An aspartate set in a strand, with two tyrosines nearby, marks a binding site otherwise built mostly of loops. The site belongs to a bacterial 3-keto-disaccharide hydrolase domain-containing protein, the target of a 92-residue minibinder. Every structure and every judgment of binding here comes from computation, not from experiment.

Target sequence: MRSQSLRACLLALLMGVLPGHLWAAEPISLFDGKTFTGWEGDTAKTWRIEDGSIVGGSLETVVPRNEFLSTVKRYGDFELKVQFKLLGDRKQVNAGVQFRTERIPNHHEVIGYQADIGQGYWGALYDESRRNKVLAQPPAELLAKLVKHDDWNEYTIRCEGPRIRLWLNGTLTVDYTENDPKIPATGIIAVQVHGGAKAKVAYKAITIQELPARNSR

Starting binder: PDFEDLTREELEAAIREAFAGVPSGLFDSPEAFDAFADFMLPYLTDPGFDPDTPDVLELKDKLEEEFAELGLEDIVYFDLRAIQELIDLLDE

Here is the predicted structure of the unmutated complex.
């Protein structure tokens, strides 16, 4: 009677108390391959959907300014995966994946971190419209073997509290810890086409796994 | 550093370094280059300018407005990284 109830209570207590590791949410797709549902940006001129991909810019005309297509939803800690392909003159074209980012009211620019794409910025963590600097970057020799020019590449972006890690095509390129407590650890996700060149960029297979918030105590 | 003593010659050298290799159009037109230097010198030498916390986005917006008034808006692109690099080079 009581011994069976105690064993059941102890098992339930152990099962309920032991894992301080709650399961991370299952990864979900942020892009259905067909619509901009859940996204916002200049879908009249800059952004379109081609063959299951979000596509920005053109090889025929110069992209006049930075443009961003962003999620409506905000995220804290996560693991994000994005496949992308950048076309154009390799010395001039750029693109990027924004995270922990904010829109600027009535302005095309955004503020936040970017996993950078193109020129000498492949695999780098950049601080868009804030510090305006590369915060961390891999050696050029590593990138020469990693980058698949004019082809599909994949970023994995993992944010755990102040720690930000980037993988390009499965290789770690950045392991950065934010030390400024005033920099937000939450925000939207966006994809970029950079102004100033005839650039065409495609993004697909965008998935996110939200992670349990880190206990800062 | 005290930007108040910045000379035109120093500024032009820093512009050439900061904008080297970026798609700007700035070096394709002597008029565009001169207009950029003409705008930037009084901006950077103003005692109110703080190189430690520059508002680079506002500066880019002001440059675009100035170039539109000059009829040069289709010739140049003001890259935020290059503008920040320019300030950083001069702050060394």
């Amino acid at each position: 009677m009581r011994s069976q109830s105690l064993r059941a209570c102890l098992l339930a207590l152990l099962m309920g108390v032991l894992p301080g590791h709650l399961w991370a949410a299952e990864p979900i797709s942020l892009f259905d391959g067909k619509t901009f549902t859940g996204w916002e940006g200049d879908t009249a001129k800059t952004w379109r959907i081609e063959d299951g991909s979000i596509v920005g810019g053109s090889l025929e005309t110069v992209v006049p300014r930075n443009e961003f297509l962003s999620t409506v939803k905000r995220y804290g800690d996560f693991e994000l995966k994005v496949q992308f392909k950048l076309l154009g003159d390799r010395k001039q074209v750029n693109a990027g994946v924004q995270f922990r980012t904010e829109r600027i009211p009535n302005h095309h620019e955004v503020i936040g971190y970017q996993a950078d794409i193109g020129q000498g910025y492949w695999g780098a963590l950049y601080d868009e419209s804030r510090r305006n600097k590369v915060l961390a970057q891999p050696p050029a020799e590593l990138l020469a073997k990693l980058v698949k020019h004019d082809d599909w590449n994949e970023y994995t972006i993992r944010c755990e509290g102040p720690r930000i890690r980037l993988w390009l095509n499965g290789t770690l390129t950045v392991d950065y810890t934010e030390n400024d407590p005033k920099i937000p650890a939450t925000g939207i996700i966006a994809v970029q086409v950079h102004g100033g060149a005839k650039a065409k960029v495609a993004y697909k297979a965008i998935t996110i796994q939200e992670l349990p918030a880190r206990n800062s105590r | 550093p005290d930007f108040e003593d910045l000379t035109r010659e120093e500024l032009e050298a820093a512009i050439r370094e900061a904008f080297a290799g970026v798609p700007s159009g700035l070096f394709d037109s002597p008029e565009a280059f001169d207009a950029f230097a003409d705008f930037m010198l009084p901006y950077l030498t103003d005692p109110g300018f703080d190189p430690d916390t520059p508002d680079v986005l506002e500066l880019k917006d002001k440059l675009e407005e100035e170039f539109a008034e000059l009829g040069l808006e289709d010739i140049v692109y003001f890259d935020l990284r290059a503008i920040q690099e320019l300030i950083d080079l001069l702050d060394e």

At the start, R81 on binder helix 4 forms a salt bridge with that aspartate, D116, and lies against target Y121 and Y126. Binder helix 3 meets target H107 and E109, while the binder's loop residues P23 and Y77 rest on the target loop around G196. Each mutant is made from the template, the best design so far, and compared with it.

The first mutant, P1M with V22A and L80G, is predicted to bind better. Positions 1 and 22 have no steady target contact before or after, and glycine at 80 gives up the leucine's packing against target E109. Meanwhile binder K60 gains a salt bridge to E109, D79 a hydrogen bond to target H194, and V56 a contact with target N132. Removing the leucine may make room for a better partner for the glutamate, though no mutation is tested alone. This mutant becomes the template.

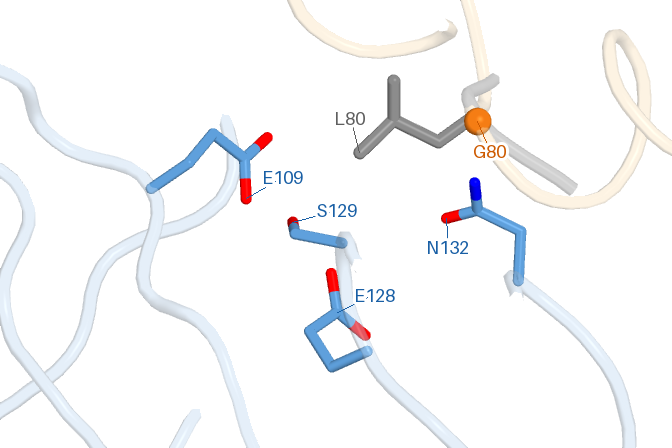
L80G near target E109 and N132, with the old side chain gray, the new one orange and target residues blue. These views use one predicted model apiece and draw its polar contacts as dashes; a bond that most other predictions lack is treated as absent in the text.

Combining K60R, D61E and Y77R is computed to be strongly unfavorable, and no reliable binding mode emerges. K60R and D61E preserve charge but lengthen the partners of target E109 and H107. Y77R removes a tyrosine that hydrogen-bonds to target N66 and covers target H194, G195 and G196, where glycines plausibly leave room for a flat ring.

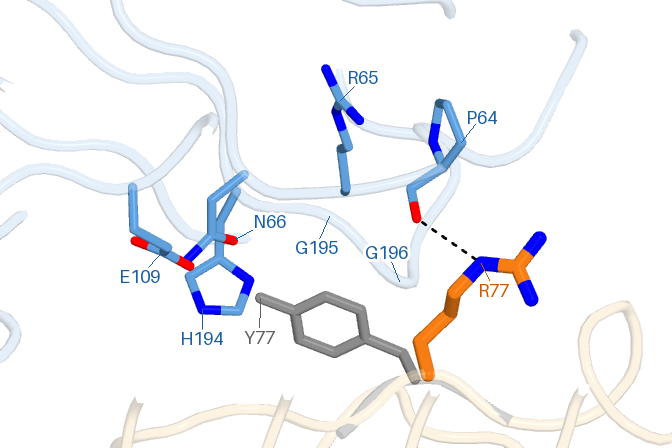
Y77R beside target N66 and H194 to G196.

For P23Y, L57P and Q84L, the predicted effect is large and negative. The template residues touch target G196, E109 and N132, respectively, but the mutant cannot be placed with confidence. Proline may disrupt helix 3, and tyrosine may be too bulky at 23.

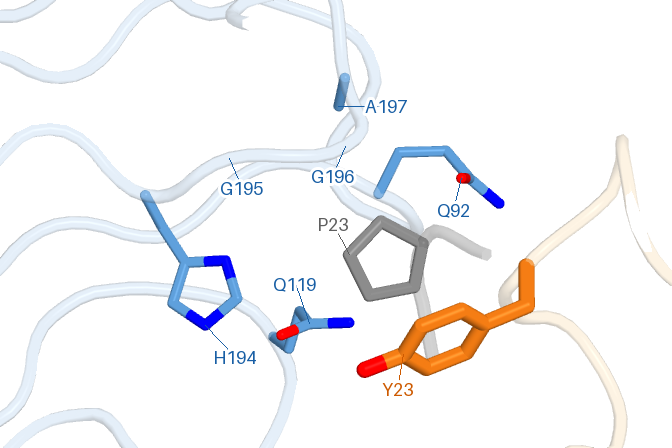
P23Y, overlaid on the template's pose, near target Q92 and G196.

The mutant carrying L57W, R81Y and Q84E is predicted to bind far worse, with no dependable structure for the complex. Tyrosine cannot replace the arginine's salt bridge to target D116. Tryptophan also adds bulk by target E109, and glutamate adds charge by target N132, so the cause may be shared.

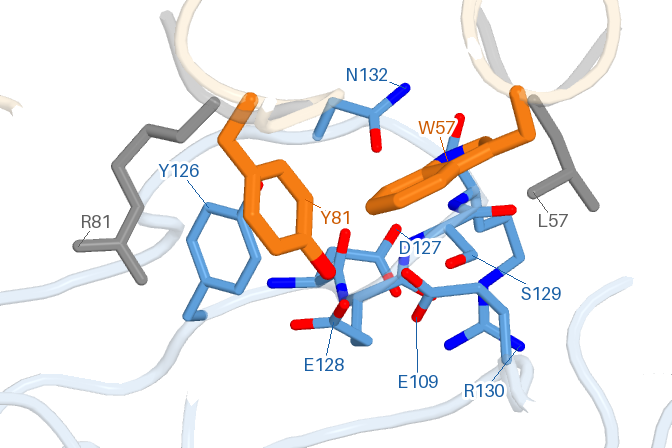
R81Y and L57W, overlaid on the template's pose, with target E109 and Y126.

Together, Y77L, Q84R and D88S are computed to be very unfavorable. L77 still covers target G195 and G196 but loses target N66 and H194. S88 gives up the salt bridge to target K133 just as R84, resting on target N132, brings a positive charge near that lysine, probably leaving the repulsion uncompensated.

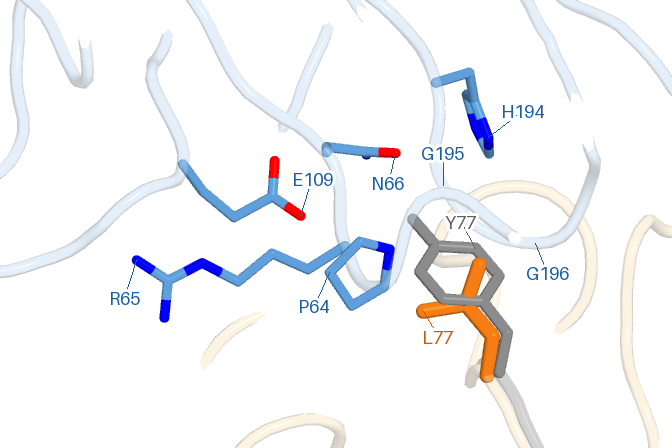
Y77L with target N66, H194, G195 and G196.

G21A, L57Y and K60I have a strongly negative predicted effect. A21 loses the glycine's backbone hydrogen bond to target Q119, and Y57 lies against target I104 instead of E109. Isoleucine cannot continue the salt bridge from position 60, so that glutamate loses its helix 3 partners.

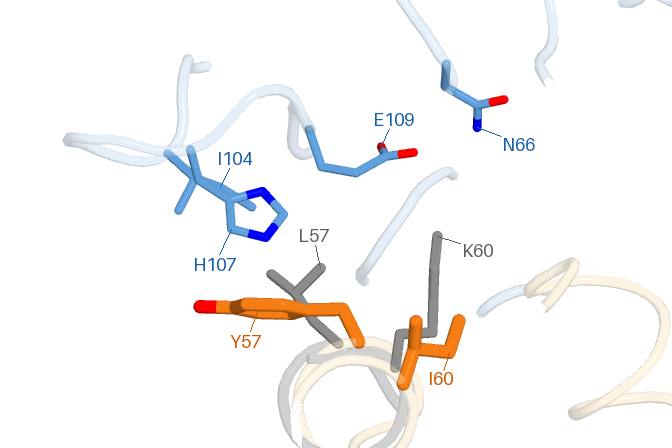
L57Y and K60I near target I104, H107 and E109.

With P23D, V56K and Q84R, the design is predicted to bind much worse. Charged side chains replace neutral ones that lie against target G196 and N132. Shielding those charges from water may be costly, but the new contacts are too uncertain to tell.

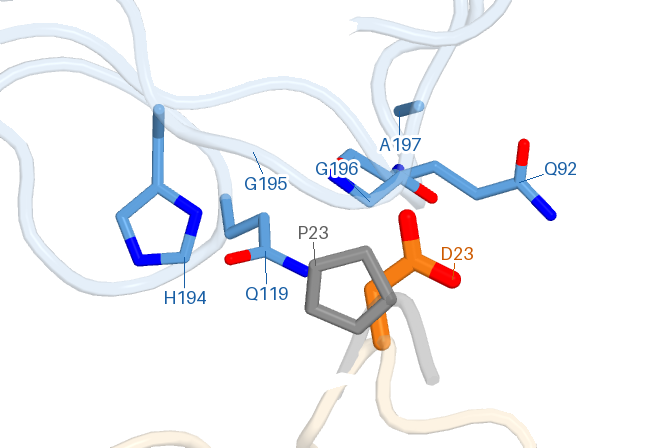
P23D near target Q92, Q119 and G196.

The combination of P23T, K62L and Q84R is computed to be favorable. Threonine keeps the contact with target G196 and, able to donate hydrogen bonds as proline is not, bonds to target Q119 and the backbone of target Q92. R84 reaches the backbone of target R131 with a hydrogen bond and lies along target N132 and K133; binder D88 may offset the neighboring positive charges. Binder R81 adds a backbone hydrogen bond to target Y126, while position 62 makes no steady contact. All three mutations pass into the template.

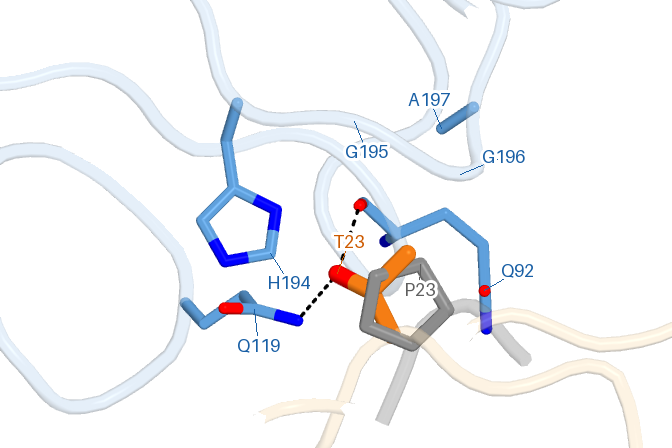
P23T near target Q92, Q119 and G196.

Introducing A22L, L57Y and R81H has a large negative predicted effect and leaves the binder's placement unresolved. Histidine, short and mostly neutral, is probably a poor partner for target D116. The other mutations add bulk where alanine grazes target Q92 and Q119 and where leucine meets target H107 and E109.

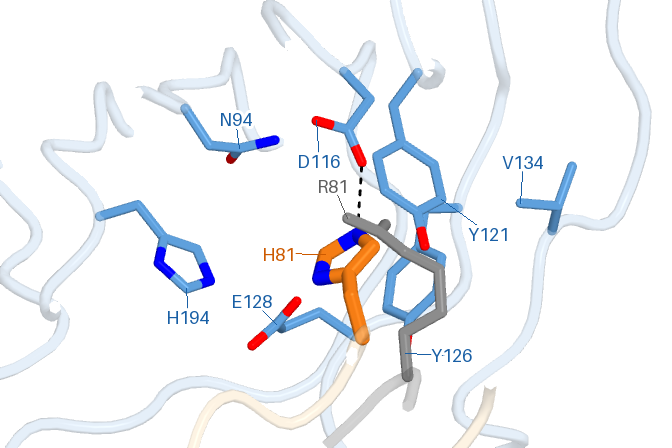
R81H among target D116, Y121 and Y126.

V56H, Y77L and R81Y yield a mutant predicted to bind far worse. Although its contacts cannot be trusted, it lacks both the hydroxyl suited to target N66 and the charge that pairs with target D116. It also puts a polar ring where valine touches target N132.

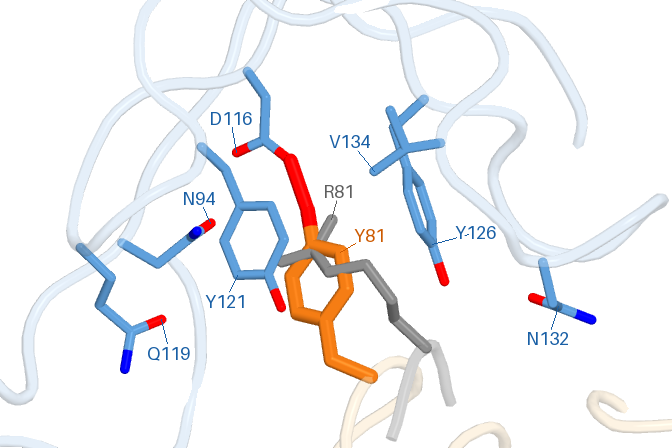
R81Y among target D116, Y121 and Y126.

The set T23D, L57R and D79A is computed to be highly unfavorable, and no convincing complex results. Aspartate lacks the threonine's hydroxyl donor near target Q92 and Q119, and alanine cannot supply the side-chain hydrogen bond to target H194. Arginine at 57 might seem to suit target E109, but any attraction fails to rescue the combination.

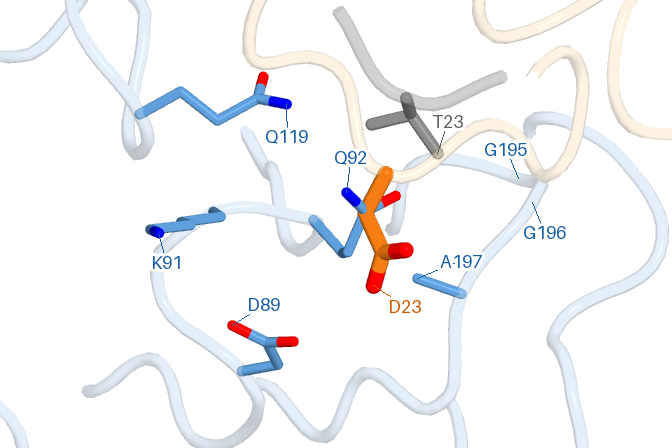
T23D, overlaid on the template's pose, near target Q92 and Q119.

For S24G, R81H and R84K, the predicted effect is negative. H81 still lies against target Y121 and Y126 but loses the salt bridge to target D116 and the backbone bond to Y126, suggesting that packing alone is insufficient. K84 no longer bonds to target R131, and binder D79 releases target H194. A new backbone hydrogen bond from G24 to target Q92 does not make up the difference.

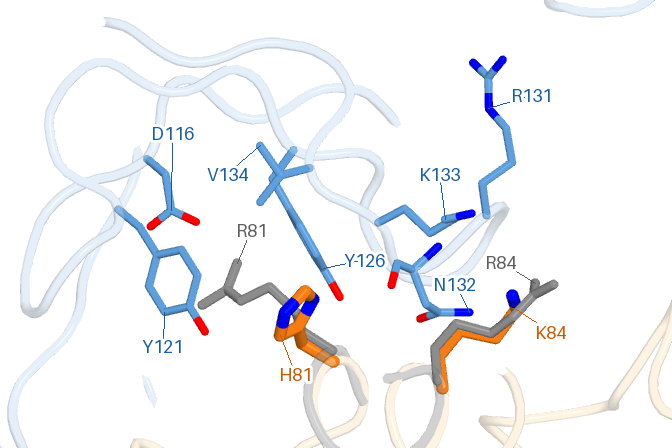
R81H and R84K with target D116, Y126, R131 and K133.

A mutant with T23P, A37V and R84Q is predicted to bind worse. Position 37 has no steady target contact, and the other mutations restore starting residues. Proline touches target Q92 and G196 without hydrogen bonding, while glutamine bonds to target N132 instead of R131. Binder L57 exchanges target H107 for S129, and binder R81 loses its backbone bond to target Y126.

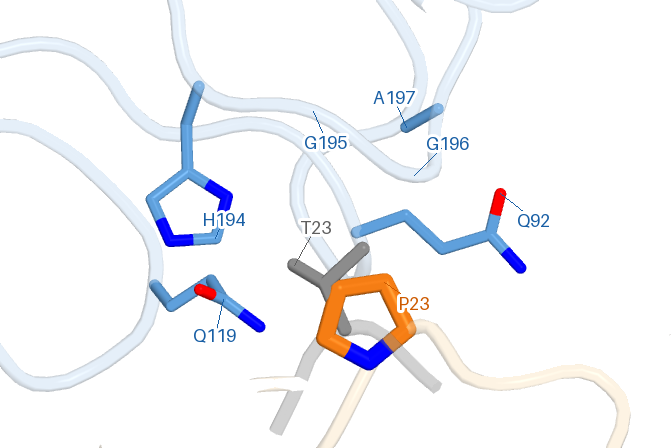
T23P near target Q92, Q119 and G196.

K60A, D61N and D88P are computed to be strongly unfavorable as a group, with no well-defined pose. They remove the charges that pair with target E109 and K133 and neutralize the partner of target H107. Proline may also distort helix 4.

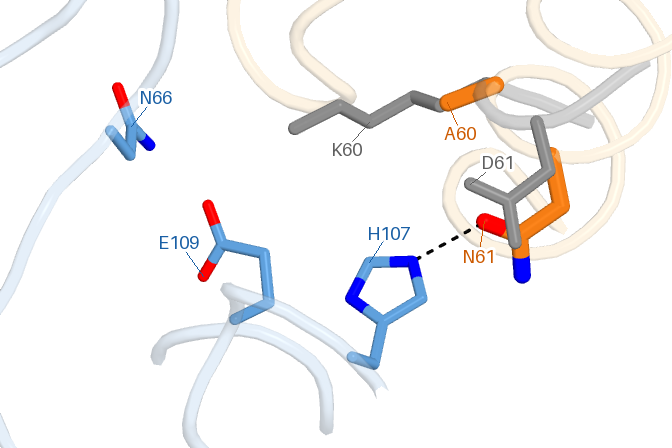
D61N and K60A beside target H107 and E109.

The predicted effect of A22V, T23P and V56I is negative. Isoleucine preserves the contact with target N132, but V22 has no steady partner, P23 merely touches target Q92, and binder R81 again loses its backbone bond to target Y126. Since R84 is retained, the result suggests that T23 contributes in its own right, although the valine and isoleucine could also matter.

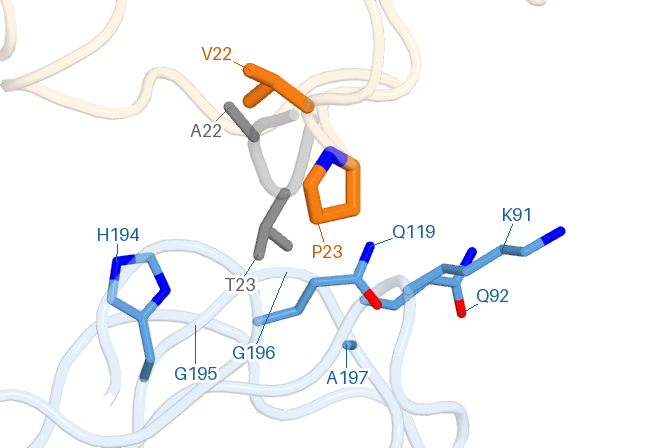
T23P and A22V near target Q92 and Q119.

With A22S, R81M and R84Y, the design is predicted to bind much worse and has no credible placement. Serine is a small change at the rim, but methionine has no charge to offer target D116, and tyrosine replaces the flexible arginine that reaches the backbone of target R131.

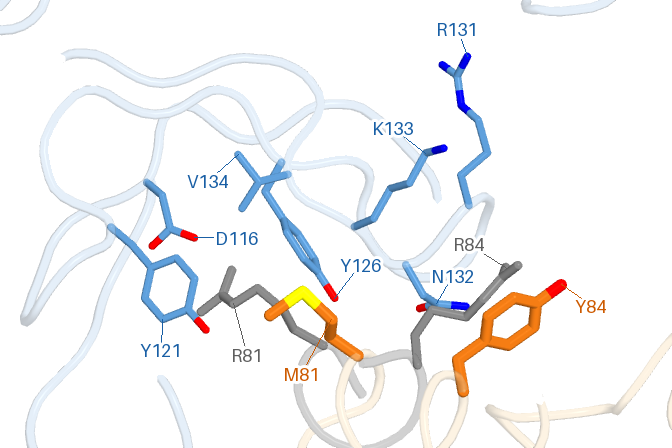
R81M and R84Y with target D116, Y126 and N132.

Mutations L57H, R81V and R84E have a large negative predicted effect, and the contacts become uncertain. Valine is short and uncharged opposite target D116, and histidine alters the surface facing target H107 and E109. Glutamate could in principle attract target K133, but that does not save this mutant.

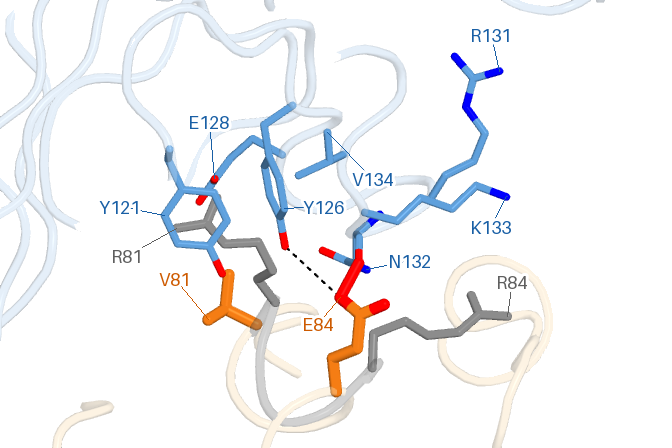
R81V and R84E with target Y121, Y126 and K133.

T23P with E64T and R84Q is computed to be unfavorable. Position 64 has no steady target contact. The hydrogen bonds to target Q92, Q119, R131 and Y126 disappear, as does binder L57's contact with target H107, and Q84 bonds to target N132 instead. The similar outcome alongside A37V points to the pair of reversions as the likely cause.

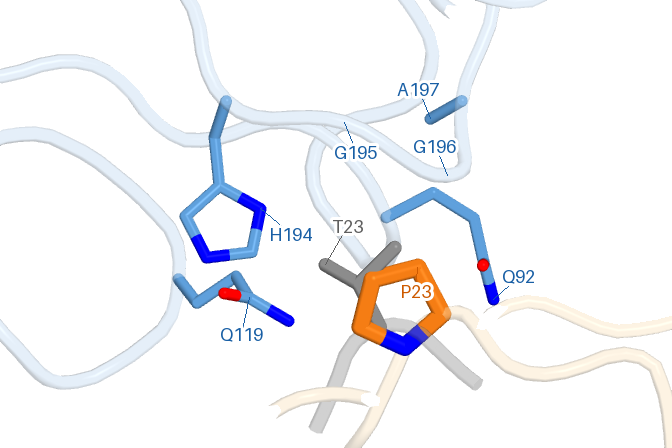
T23P beside target Q92, Q119 and G196.

The best design overall is the template carrying P1M, V22A, P23T, K62L, L80G and Q84R. It is predicted to bind far better than the starting binder, and its interface is modelled with confidence.

Final binder: MDFEDLTREELEAAIREAFAGATSGLFDSPEAFDAFADFMLPYLTDPGFDPDTPDVLELKDLLEEEFAELGLEDIVYFDGRAIRELIDLLDE

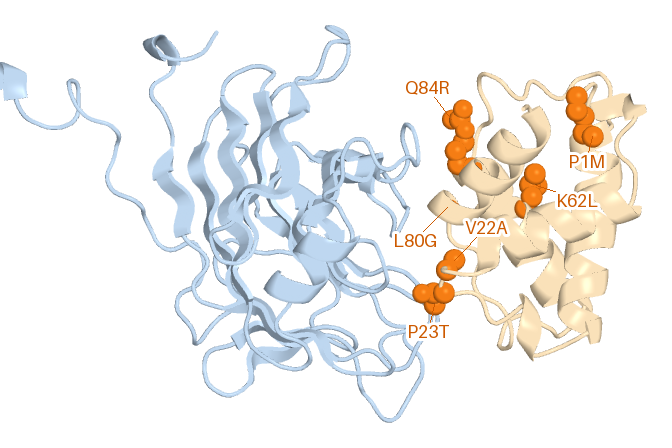
The final complex, with the target pale blue, the binder pale orange and side chains that differ from the start as orange spheres.

Against this target, the predictions favor arginine at binder position 81, pairing with target D116 while lying against Y121 and Y126. Further along helix 4, they favor R84 reaching the backbone of target R131, accompanied by an acidic residue at 88 for target K133. On helix 3, aliphatic V56 and L57 supply packing, K60 a positive charge for target E109, and D61 a hydrogen bond to target H107. In the binder's loops, the preferred residues are G21 and a small hydroxyl-bearing T23 by target Q119 and Q92, Y77 spanning target N66 and H194 to G196, and D79 bonding to H194. A small residue at 80 may help these contacts form.

The predictions disfavor combinations that replace R81 or Y77, strip the charge from 60 or 88, put aspartate or tyrosine at 23, enlarge 57, or place proline in the contacting helices. Because the mutations always come in groups, each single-position preference remains an inference.